# Mutating a minibinder against an archaeal DUF7508 protein

The target is a DUF7508 domain-containing protein from Archaea, or possibly one domain of it. Its site spans helices, strands and loops, mixing aromatic side chains with charged ones.

Target sequence: MIMEFTYYPYVAKNVEKVEKRWGVYKLANRSKRILFIGRGNIKKHLPKHLPDGPAPAEDVEYFSVEYYDSGEEAFKAWEEAMEEFFDRNGTYPKYNKPLK

Starting minibinder, 94 residues: SPLEELDEALDIYKDYVKKNGAPKSPDFKDPRTELAIKAGERFLDAMRKAGDKPLTPEQRKAAERFVKLTENAGQKELKKVRRLAVILLAPSPQ

In silico complex, binder last:
């Protein structure tokens, strides 16, 4: 069975449609490999990585979002996503790791 | 406060490790390492409840100290708390 993730092109047009809600978001490259897992107020944080944003991420091509009812629930979901990624890959996503 | 509890627990843990070495067994149990685990868990729970707030300099320093002092721990619960502290310290625009 092929699992389809709900990923959208990471462009301003799509990013501006996200809701002002707590959530977890994932940024992925052209091959849909996860580069970053973020959390918090989605409308506030997701746009930051666009090319003209304060923290641009140039190899990001896609994003996904999952909304939660509270910051604490989003935080716990983010922890689970990070641990799942680590269990599968032996490391955290490229942009979640400390810089050398 | 959670920061004061964590600092005190880490002082005790540091002294334990200096005398006994890091707790390497996954199932290891000692009151001094369990104190560090519990203080770390309470610190993380406070962070979960803080919403979008970034780490304060004091919180960052405490997490960095926790990660450094527990570097060689093999104890299962301590490693779990340590991994969460590591990802909180990662440079992240959120």
């Amino acid at each position: 069975m092929i699992m389809e993730f709900t990923y959208y092109p990471y462009v301003a047009k799509n990013v501006e449609k996200v809701e002002k809600r707590w959530g977890v978001y994932k940024l992925a490259n052209r091959s849909k490999r996860i580069l970053f897992i973020g959390r918090g107020n989605i409308k506030k944080h997701l746009p930051k990585h666009l090319p003209d944003g304060p923290a641009p991420a140039e190899d990001v091509e896609y994003f996904s979002v999952e909304y939660y009812d509270s910051g604490e629930e989003a935080f716990k979901a983010w922890e689970e996503a990070m641990e799942e990624f680590f269990d599968r890959n032996g490391t955290y996503p490229k942009y979640n790791k400390p810089l050398k | 406060s959670p920061l004061e509890e964590l600092d005190e627990a880490l002082d005790i843990y540091k002294d334990y490790v200096k005398k006994n070495g890091a707790p390497k067994s996954p199932d290891f149990k000692d009151p001094r390492t369990e104190l560090a685990i519990k203080a770390g868990e309470r610190f993380l729970d406070a962070m979960r409840k803080a919403g979008d707030k970034p780490l304060t300099p004091e919180q960052r320093k405490a997490a960095e100290r926790f990660v450094k002092l527990t570097e060689n721990a093999g104890q299962k619960e301590l490693k779990k708390v340590r991994r969460l502290a590591v990802i909180l310290l990662a440079p992240s625009p959120q």

All structures and outcomes here are computed, not measured: a model builds each interface, which is then evaluated to predict binding.

## R48Y

Binder R48, in helix 2, lies against target F75 and K76 and forms a salt bridge with E79. How does tyrosine fare in its place?

Result: Predicted affinity decreases, and the starting design stays. The candidate has no reliable modelled pose, but losing the charge pair is a plausible cause.

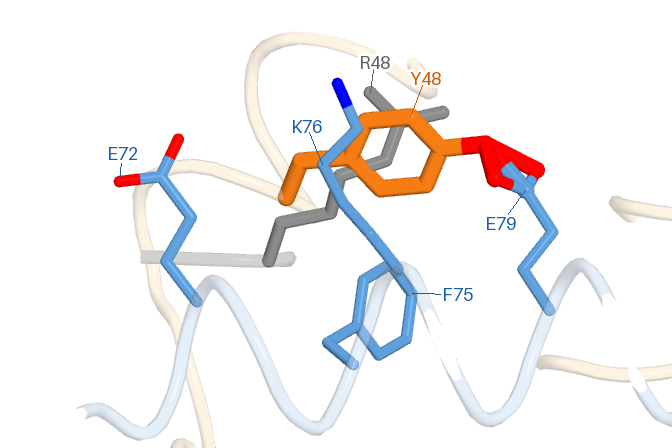
R48Y near target E72, F75, K76 and E79, with the old side chain gray, the new one orange and target residues blue. Dashes in these pictures mark polar contacts in a single prediction; only those that persist from model to model count as bonds in the text.

## M47R

Binder M47, in helix 2, only grazes target F75. What does arginine do here?

Result: This is a better predicted binder and becomes the best design so far. R47 rests against F75, which may outweigh its proximity to the positive target R39 and binder A90's lost contact with target P98.

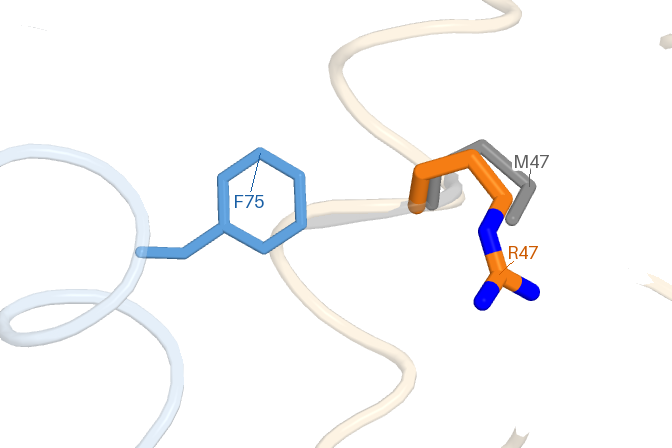
M47R beside target F75.

## G51K

Binder G51 sits in a loop, and in the starting design its backbone hydrogen-bonds to target R39. What happens with lysine?

Result: Predicted affinity decreases sharply, so glycine stays. The pose is uncertain, but a long side chain may crowd the interface or restrict the loop.

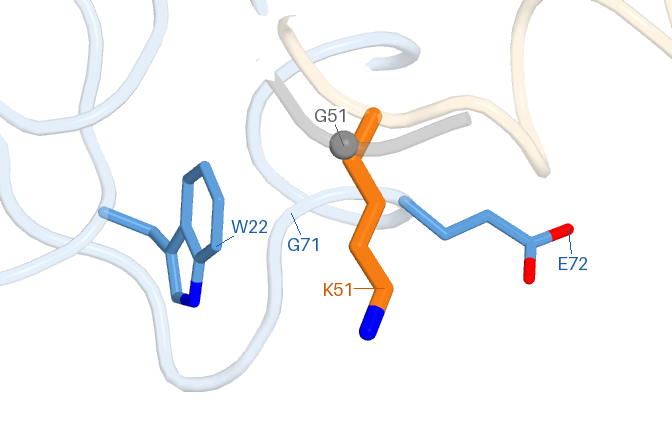
G51K near target W22, G71 and E72.

## R48K

Binder R48 contacts target F75 and K76 and pairs with E79. How does lysine, also positive, compare?

Result: The candidate is a far poorer predicted binder, with no dependable pose, and is dropped. Charge alone seems insufficient; arginine's reach and flat, hydrogen-bonding tip may both matter.

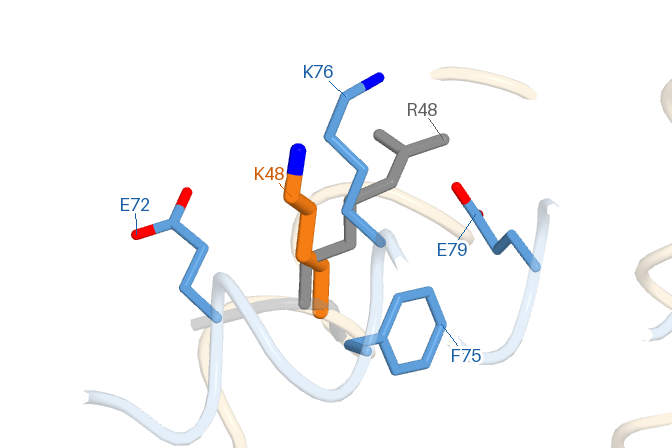
R48K with target E72, F75, K76 and E79.

## R48W and R83M

Binder R48 pairs with target E79, while binder R83, in helix 4, touches target F86 and makes a backbone hydrogen bond to Y92. What if they become tryptophan and methionine, respectively?

Result: Predicted affinity decreases greatly, and neither mutation is kept. The binder cannot be placed confidently. Losing the E79 salt bridge may contribute, though the mutations' effects cannot be separated.

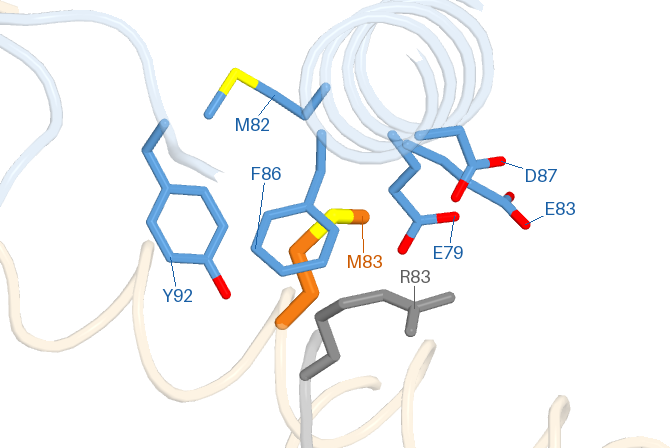
R83M among target E79, M82, E83, F86, D87 and Y92.

## R83Y

Binder R83 meets the aromatic target residues F86 and Y92. What follows if it too becomes aromatic?

Result: Tyrosine gives a much poorer predicted binder and is set aside. No trustworthy pose emerges, so contacts cannot explain why.

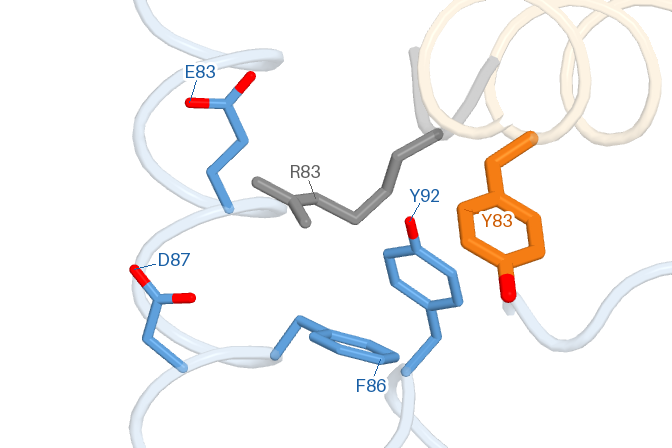
R83Y near target E83, F86, D87 and Y92.

## R83E

Binder R83 still touches target F86 and bonds through its backbone to Y92. What does reversing its charge do?

Result: Predicted affinity increases, and R83E joins M47R in the best design so far. The glutamate hydrogen-bonds to target T91 and lies against Y92. The pose shifts: binder K79 and K80 reach target F86, and K80 pairs with target D87. Helix 2 loses contacts with target F75 and E72, including a likely repulsion between binder D45 and E72. The gain may reflect this whole rearrangement.

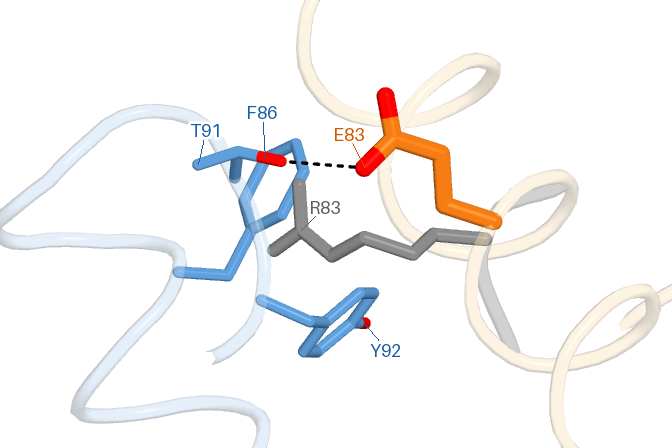
R83E with target F86, T91 and Y92, the old binder laid onto the new pose.

## R47I and K53E

Binder R47 now barely reaches target F75, and binder loop residue K53 has no consistent partner. How do isoleucine at 47 and glutamate at 53 fare together?

Result: The pair makes a poorer predicted binder and is discarded. I47 settles against F75, while E53 finds no steady contact. The pose shifts, restoring helix 2's approach to target E72 but separating binder K79 and K80 from target F86 and D87. That trade may contribute, but neither mutation can be singled out.

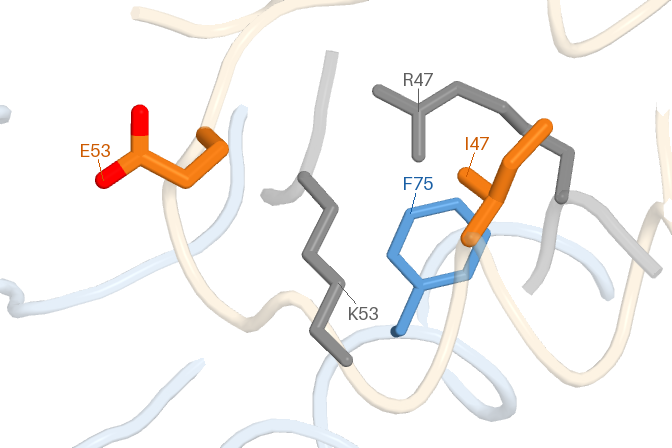
R47I and K53E, with target F75.

## K80Y and V86I

In helix 4, binder K80 touches target F86, pairs with D87 and makes a backbone hydrogen bond to Y92. Binder V86 touches target P98. What do tyrosine at 80 and isoleucine at 86 bring?

Result: Predicted affinity decreases steeply, so K80 and V86 remain. The pose is unresolved; either removing lysine's charge or adding bulk could be responsible.

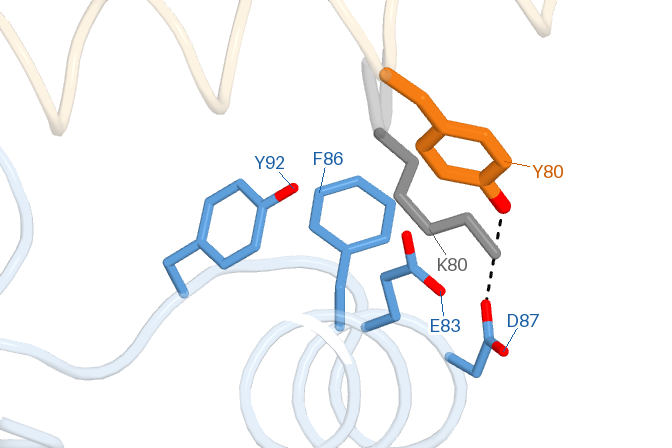
K80Y near target E83, F86, D87 and Y92.

## L84M

Binder L84, in helix 4, nestles against target W78 and Y92. How does the more flexible methionine compare?

Result: It yields a poorer predicted binder, and leucine stays. M84 keeps the W78 contact but loses Y92, and a pose shift breaks the contacts of binder K79 and K80 with target F86 and D87. Leucine's branched shape may support the earlier arrangement better.

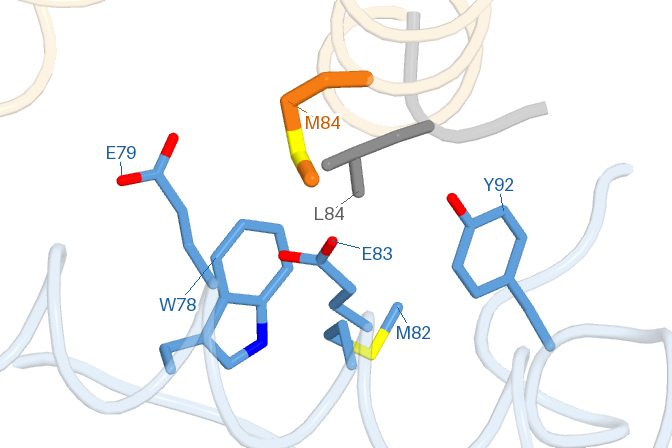
L84M among target W78, E79, M82, E83 and Y92.

## K79Y and L88Y

Along helix 4, binder K79 touches target F86, and binder L88 lies against target F75 and W78. What if both become tyrosine?

Result: Predicted affinity decreases, and neither is adopted. Both tyrosines retain those contacts, Y88 adds a hydrogen bond to target E79, and binder K80 gains a salt bridge to target E83. The contacts do not explain the decline.

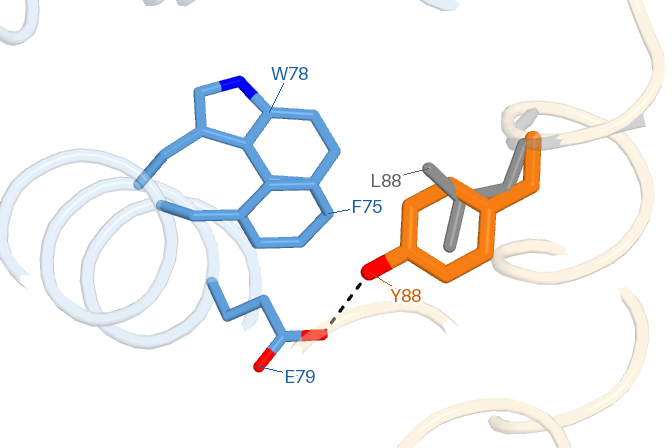
L88Y beside target F75, W78 and E79.

## G51Y

Binder G51 now just brushes target F75. What does a large ring do in this loop?

Result: The candidate is a poorer predicted binder, so glycine is retained. Y51 does reach target G71, E72 and F75, but as with lysine, losing glycine's small size or backbone freedom may be costly.

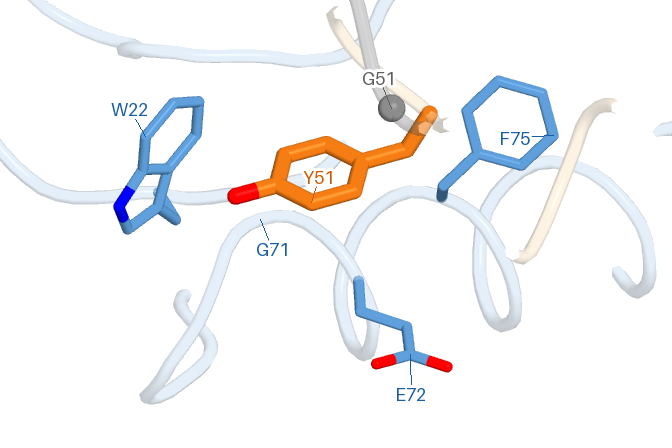
G51Y with target W22, G71, E72 and F75.

## R47I and A90L

Binder R47 only skims target F75, and binder A90, in the loop after helix 4, has no stable contact. What happens with isoleucine at 47 and leucine at 90?

Result: Predicted affinity increases, and both enter the best design so far. I47 contacts F75, and L90 reaches target Y92. The pose shifts, bringing binder D45 and K49 near target E72 and binder D52 against target G40, while binder K79 and K80 leave target F86 and D87.

Hydrophobic contact with the aromatic rings probably helps. Since R47I fares worse when paired with K53E, the accompanying mutation appears to matter.

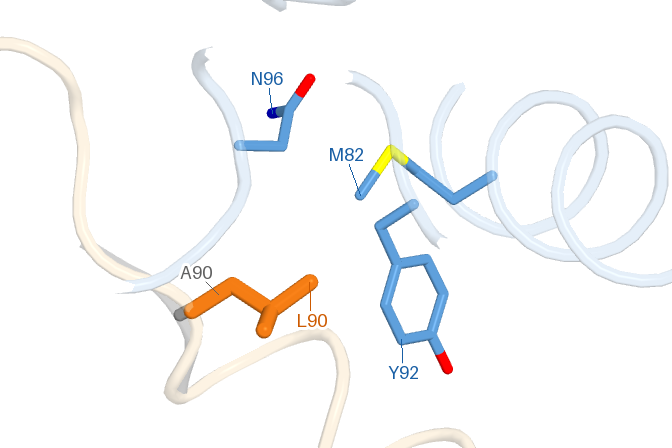
A90L near target M82, Y92 and N96, the old binder laid onto the new pose.

## R48Q

Binder R48 lies along target F75 and K76, salt-bridged to E79. How does polar, uncharged glutamine fare?

Result: Predicted affinity decreases markedly, and arginine stays. No pose is convincing, but glutamine is shorter and cannot form the salt bridge, which likely matters.

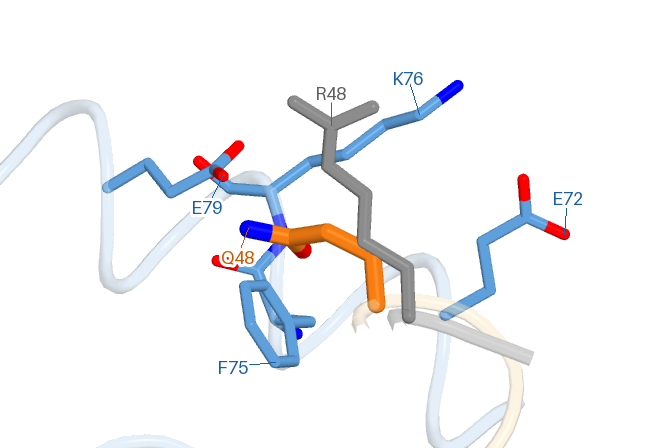
R48Q with target E72, F75, K76 and E79, the candidate laid onto the earlier design's pose.

## E83R and L84K

In the current pose, binder E83 sits near the similarly charged target E83, and binder L84 touches target E79. What do arginine at 83 and lysine at 84 do?

Result: Together they give a better predicted binder and are carried forward. R83 forms salt bridges with target E83 and D87 and hydrogen-bonds to the backbone of target E83, whose side chain also pairs with K84. Binder L90 gains contact with target P98, and binder P91 a backbone hydrogen bond to target N96, though binder K80 loses its bridge to target E83.

Replacing repulsion with attraction is the likely benefit, although neither mutation is isolated. The earlier gain from R83E suggests that the preferred charge depends on pose and neighbors.

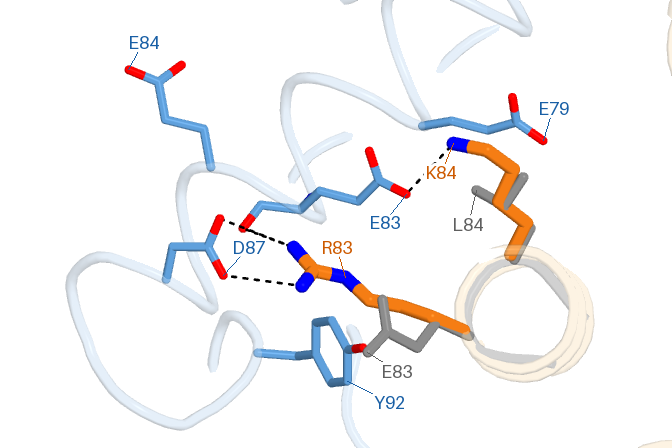
E83R and L84K among target E79, E83, E84, D87 and Y92.

## R48Y alongside R83 and K84

Binder R48 still contacts target F75 and K76 and pairs with E79. How does tyrosine fare in this changed background?

Result: Predicted affinity decreases, so R48 is kept. Y48 touches the same residues but offers E79 a hydrogen bond in place of a salt bridge, and binder R83 loses its bridge to target E83. Weaker charge pairing is the probable cost.

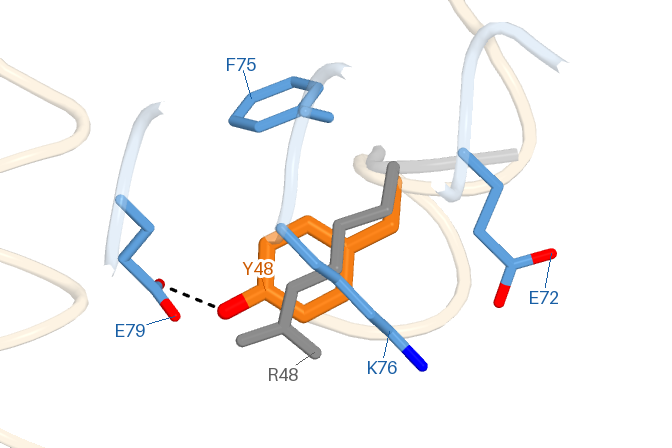
R48Y beside target E72, F75, K76 and E79.

## What this target wants from a binder

The best design overall carries M47I, L84K and A90L relative to the start and is a far better predicted binder, with a confidently modelled interface.

Final sequence: SPLEELDEALDIYKDYVKKNGAPKSPDFKDPRTELAIKAGERFLDAIRKAGDKPLTPEQRKAAERFVKLTENAGQKELKKVRRKAVILLLPSPQ

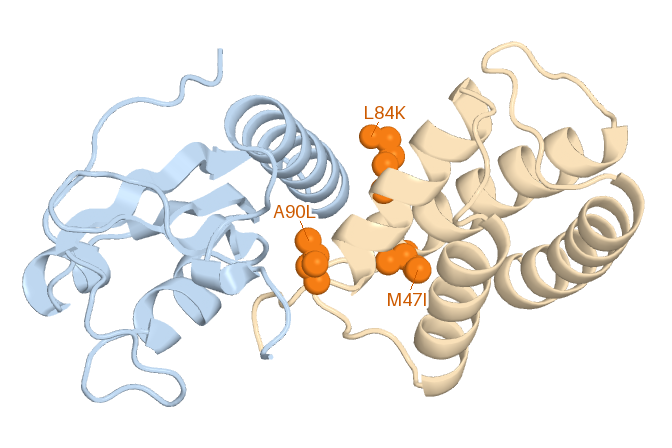
The final complex, with the target pale blue, the binder pale orange and side chains that differ from the start as orange spheres.

The predictions most consistently favor arginine at binder position 48, lying across target F75 and K76 and pairing with E79. In the final pose, they also favor binder R83 and K84 together, facing the acidic patch of target E83 and D87.

Aliphatic side chains appear to suit the target's aromatic surface: binder I47 and L88 cover target F75, binder I87 meets target W78, M82 and Y92, and binder L90 meets target Y92 and P98. Binder D52 supplies hydrogen bonds to target H45 and the backbone of N41, although, like I87, it is untested by mutation.

The predictions argue against replacing binder R48, even with lysine, putting bulky residues at G51, or placing tyrosine at 83. Extra contacts alone do not ensure higher predicted affinity, and charge choices deserve another look whenever the pose moves.